The target is Proteasome assembly chaperone 3 from Auxenochlorella protothecoides.

Target sequence: MGDGPESFPVRSRSLKISIQSEPADVFVSRYTDRVLVVISQLASFGTVLSTQREQVLGRGSTFKVDTLLGDRANPMPELCARQLAQSAADAGCDLPLLICLGLRPSAATLAGMRELLDAVAQHNIW

Starting minibinder sequence: MSEEEKEAEKEAERIAKAGKEGPLEAAVQLYDLSEAYEKKGKNKVAKVYDEKLDKFAEEGAAQ

Here is the predicted structure of the unmutated complex.
Amino acid sequence: MGDGPESFPVRSRSLKISIQSEPADVFVSRYTDRVLVVISQLASFGTVLSTQREQVLGRGSTFKVDTLLGDRANPMPELCARQLAQSAADAGCDLPLLICLGLRPSAATLAGMRELLDAVAQHNIW
Amino acid sequence: MSEEEKEAEKEAERIAKAGKEGPLEAAVQLYDLSEAYEKKGKNKVAKVYDEKLDKFAEEGAAQ
């Protein structure tokens, strides 16, 4: 028996939200050194990003955002990742994030991003 | 358009123009300015930054 009724300490959550009138699946899994966040409306990987806190003198904390896979021409995925990192930090999670966004084009907009962020805050997925 | 909205338009344009070399930084600045003005109850000013951010993102995607 590899584990009993309780598995090892990987905390994960799954939920469905709506972004720009289309369903999105949200999966969050917390590991010792990072948190995986998947927000998917499509069957593909979409954009994969990482975030890591950095301190800028005189400006407080901010986040370094790297696009690991995907197109950087539209800045909205990186803005979204930065805001997700901030939301996690506000909820007490200061681990680096690995973020997979498989969003329809309508959701990769300011309006879609705000809906996504509001849903994340409402459900407190961190 | 109010004086404050006109000043916001000039600032948003400057941020977007400088943002060619740092698109994420420009997007963050526009987003944060919109949020700041919304918290002050100045929704019309905040909208100026929102509209510029949308245009900036659309222009970046056209490359």

Every structure here, and every effect on binding, comes from computation rather than experiment.

What does A61P, in the binder's third helix, do? It is predicted to impair binding severely. Ala61 rests against the target's Asn74, but with proline the complex cannot be modelled with confidence. Proline lacks a backbone amide hydrogen and may distort the end of the helix.

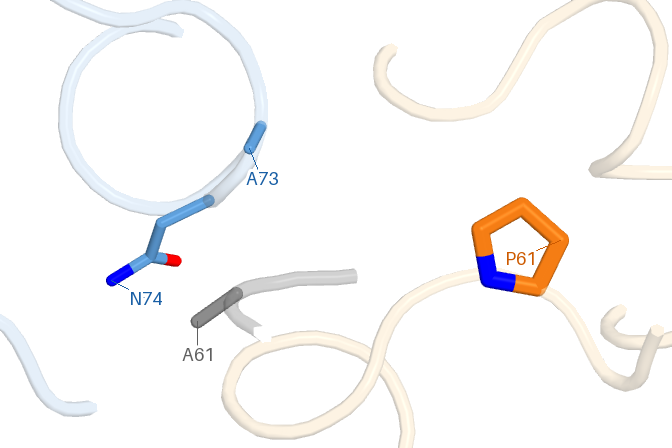
A61P, laid onto the earlier design's pose, with the old side chain gray, the new one orange and the target's Ala73 and Asn74 blue. Dashes in these pictures mark polar contacts in a single prediction; the text goes by what most predictions agree on, which may be fewer bonds.

How does L30M, in the second helix, fare? It ranks higher and becomes the best design so far. Neither leucine nor methionine makes steady contact with the target here, so the contacts do not explain the gain.

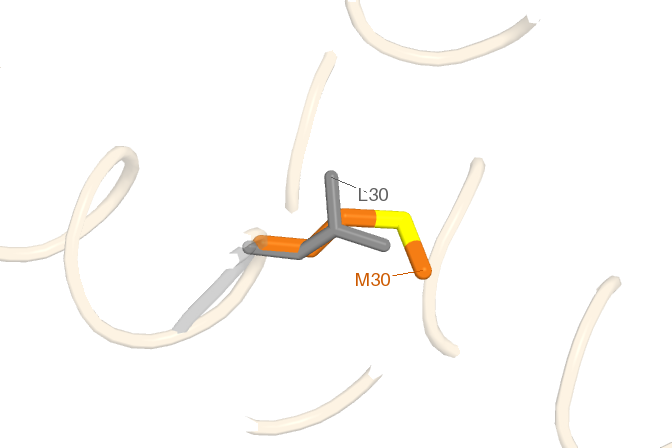
L30M, with no target residue close enough to be drawn.

With Met30 kept, what follows from G60D in the third helix? Predicted affinity falls sharply. Gly60 only grazes the target's Ala73 and Asn74, whereas aspartate packs against its Pro75. Meanwhile, the binder's Asp32 loses its salt bridge to the target's Arg82, a loss that may outweigh the added contact.

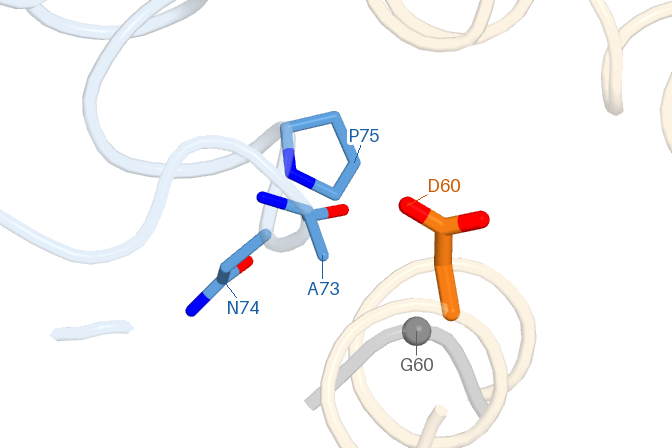
G60D with the target's Ala73, Asn74 and Pro75.

What about L24D, in the second helix? It underperforms in silico. Leu24 lies against the target's Val65, Glu78 and Leu79. Aspartate keeps only the Glu78 contact and brings two negative charges together, so repulsion is a likely cause.

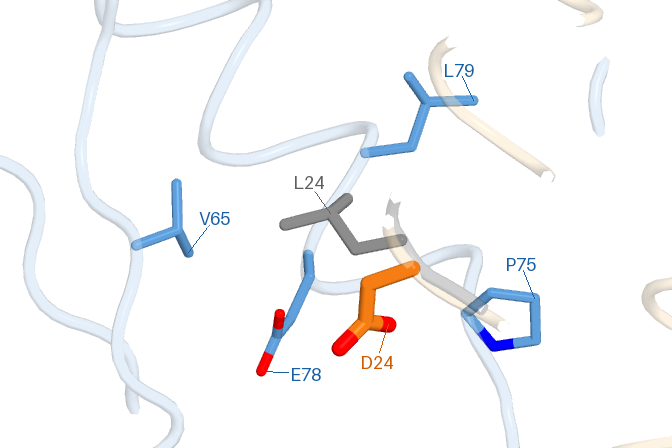
L24D with the target's Val65, Pro75, Glu78 and Leu79.

And L24T, at the same position? Predicted affinity rises, and Thr24 joins Met30 in the best design so far. Threonine also gives up the target's Val65 and Leu79, but its uncharged hydroxyl hydrogen-bonds to Glu78 while the side chain packs there. That pairing seems to repay the lost hydrophobic contacts, including one between the binder's Val28 and the target's Arg82.

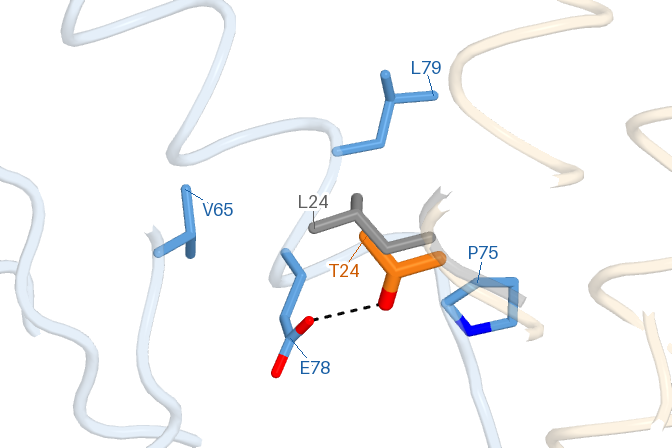
L24T with the target's Val65, Pro75, Glu78 and Leu79.

What happens with A27W, one helical turn along? It ranks far lower. The methyl group of Ala27 sits against the target's Pro75, and with tryptophan no reliable binding arrangement emerges. The large indole ring probably has no room there.

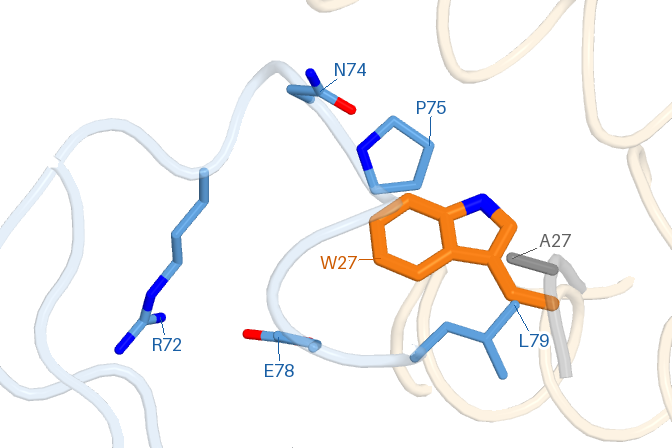
A27W with the target's Arg72, Asn74, Pro75, Glu78 and Leu79.

How does P23Q, at the start of the second helix, compare? It is predicted to impair binding. Pro23 brushes the target's Ala73 and Pro75, and glutamine adds only a glancing contact with Arg72. The binder's Ser34 regains a hydrogen bond to the target's Arg114, so the contacts give no clear reason for the drop.

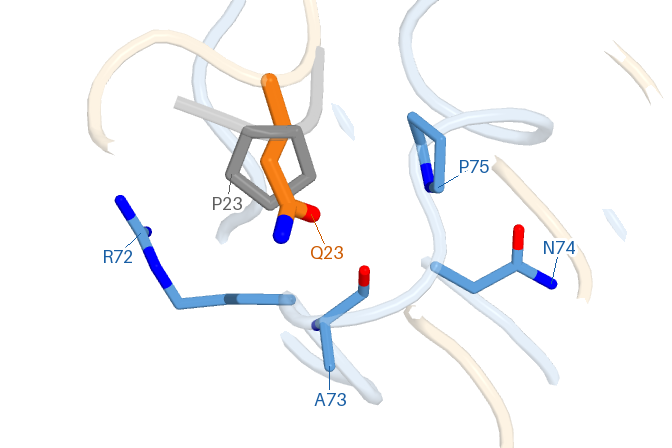
P23Q with the target's Arg72, Ala73, Asn74 and Pro75.

What comes of pairing Y31S in the second helix with L53F in the third? Predicted affinity plunges, and the binder cannot be placed with confidence. Tyr31 spans the target's Leu79, Gln83, Leu110 and Met113, and the binder's Leu53 also leans on Leu110. Serine may leave a cavity and phenylalanine may crowd its neighbours, but this round cannot separate the two.

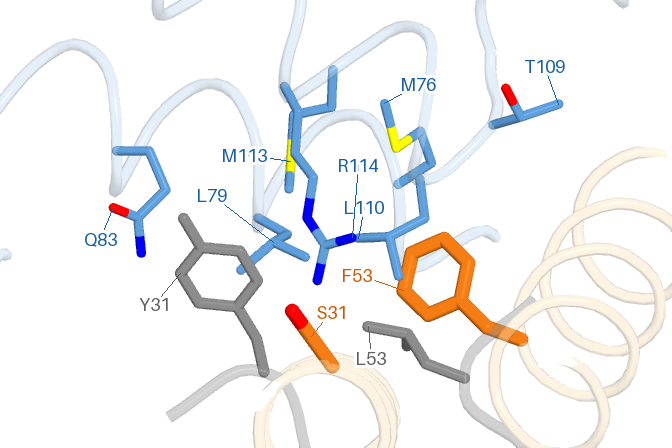
Y31S and L53F with the target's Met76, Leu79, Gln83, Leu110, Met113 and Arg114.

Where does P23M rank? It ranks far below the best design so far. Methionine packs against the target's Pro75, which proline only skims, and the hydrogen bond from the binder's Ser34 to the target's Arg114 appears again. These gains leave the outcome unexplained, though proline's rigidity may matter at the start of a helix.

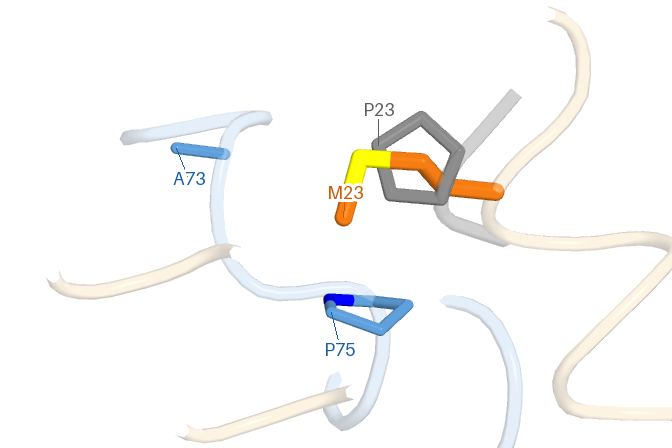
P23M with the target's Ala73 and Pro75.

What is the effect of D50L, in the third helix? Predicted affinity falls. Asp50 packs on the target's Leu110 and forms a salt bridge with Arg114, and leucine can keep only the packing. The binder's Glu38 replaces Glu35 as a partner for Arg114, while its Leu53 loses contact with Leu110 and its Asp54 loses a hydrogen bond to that residue's backbone. The charge at position 50 appears to help organize this patch.

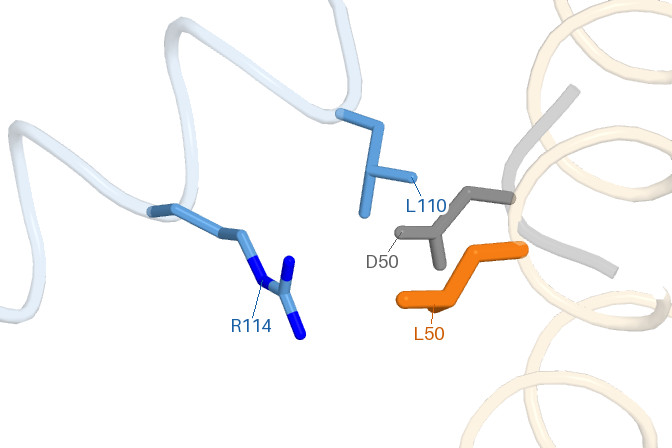
D50L with the target's Leu110 and Arg114.

Back at position 23, what does P23I do? It underperforms in silico, although isoleucine packs against both Ala73 and Pro75 of the target, where proline makes only light contact. Glutamine, methionine and isoleucine all trail proline, which suggests that backbone shape counts for more here than contact does.

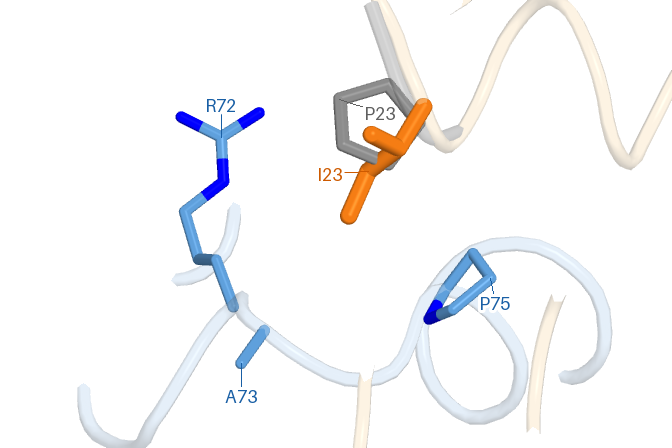
P23I with the target's Arg72, Ala73 and Pro75.

How does Y31E fare? It is predicted to impair binding drastically, and no dependable model of the complex results. A charged carboxylate is a poor substitute for an aromatic ring lying across the target's Leu79, Leu110 and Met113. Because this mutation comes alone, it points directly to the importance of Tyr31.

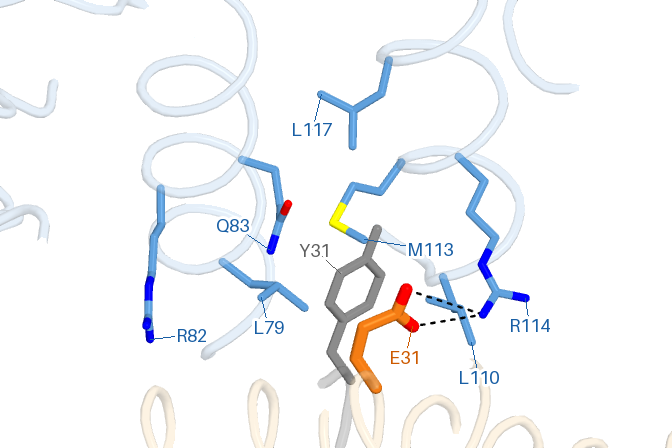
Y31E with the target's Leu79, Arg82, Gln83, Leu110, Met113 and Arg114.

What do A27S and D32E, both in the second helix, do together? The pair ranks much lower. Ala27's packing on the target's Pro75 gives way to faint serine contacts with Pro75 and Leu79, and Glu32 hardly reaches the target's Arg82, with which Asp32 forms a salt bridge. Added packing by the binder's Val28 and Tyr31 evidently does not compensate. Either mutation, or both, could be responsible.

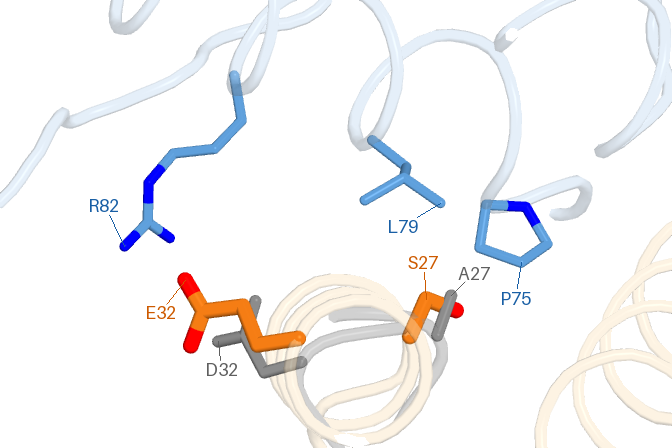
A27S and D32E with the target's Pro75, Leu79 and Arg82.

What about K20E, in a binder loop, combined with G60K? The combination outperforms the best design so far in silico, and both mutations are carried forward. Position 20 has no steady target contact before or after. Lys60 packs on the target's Pro75, where glycine merely skirts Ala73 and Asn74. Aspartate reaches Pro75 too, yet ranks far lower, so lysine's long aliphatic stem or positive charge may suit the site better. Neither mutation is tested alone, so the credit cannot be assigned.

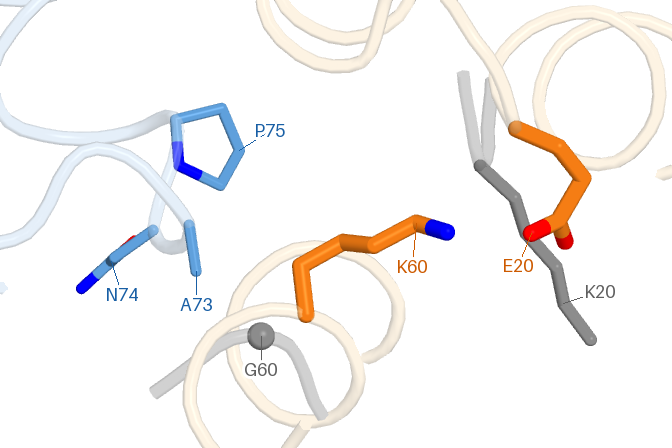
G60K and K20E, with the target's Ala73, Asn74 and Pro75 drawn.

How does D50L behave alongside A57Y, also in the third helix? Predicted affinity falls steeply, and the binder's position becomes uncertain. Leucine removes the charge that pairs with the target's Arg114, while tyrosine puts a large ring where Ala57 fits against the target's Pro75 and Met76. D50L alone costs less in an earlier design, so crowding by tyrosine plausibly adds to the damage.

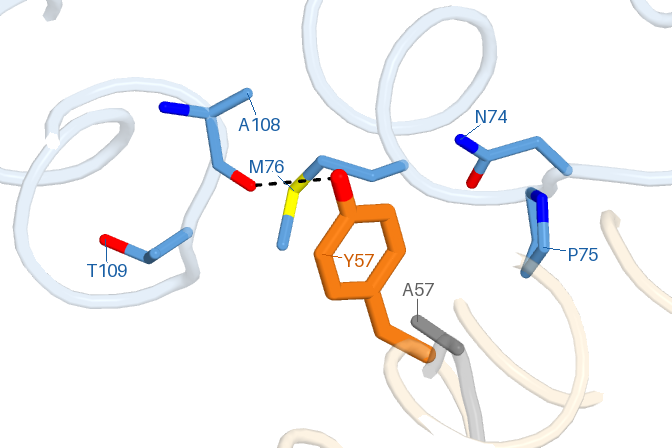
A57Y with the target's Asn74, Pro75, Met76, Ala108 and Thr109.

What does T24E change? The design ranks lower. Glutamate still packs on the target's Glu78 and gains a salt bridge to its Arg82, but trades threonine's hydrogen bond to Glu78 for a close approach of like charges. As with aspartate, repulsion seems to dominate.

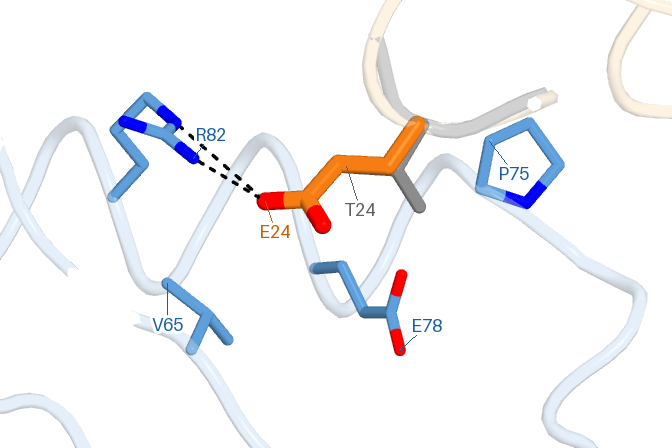
T24E with the target's Val65, Pro75, Glu78 and Arg82.

And S34T, in the second helix? It is predicted to impair binding. Ser34 hydrogen-bonds to the target's Arg114, which threonine scarcely contacts. The binder also loses the Glu35 salt bridge to Arg114 and the packing of Pro23 and Asp50 on the target's Pro75 and Leu110, respectively. The extra methyl group may turn the hydroxyl away and nudge the helices out of place.

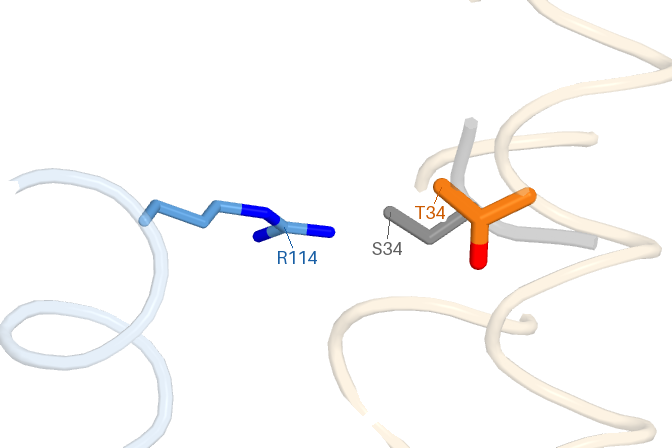
S34T with the target's Arg114.

The best design overall carries K20E, L24T, L30M and G60K. It ranks far higher than the starting design, and its interface is predicted with confidence.

Final sequence: MSEEEKEAEKEAERIAKAGEEGPTEAAVQMYDLSEAYEKKGKNKVAKVYDEKLDKFAEEKAAQ

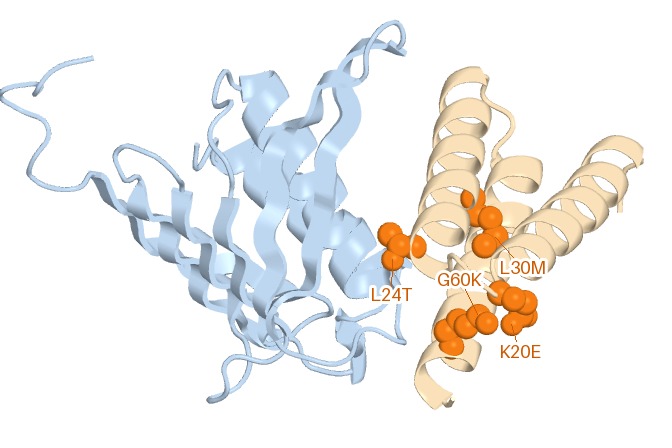
The final complex, with the target pale blue, the binder pale orange and the side chains that differ from the start as orange spheres.

So what does this target want from a binder? The predictions favor an aromatic Tyr31 across the target's Leu79, Gln83, Leu110 and Met113, with the binder's Leu53 also against Leu110. Around the target's Pro75, they favor small side chains at binder positions 27 and 57 and a rigid proline at 23, with Phe56 and Lys60 adding packing and Ala61 beside the target's Asn74.

The target's charged residues call for matched partners: a neutral hydrogen-bond donor, Thr24, for Glu78; Asp32 for Arg82; and Ser34, Glu35 and Asp50 for Arg114. The predictions argue against acidic residues at binder positions 24, 31 and 60, bulky rings at 27 and probably 57, proline at 61, threonine at 34 and loss of the charge at 50. Extra contacts alone do not ensure a higher rank, especially when they come at the expense of these pairings.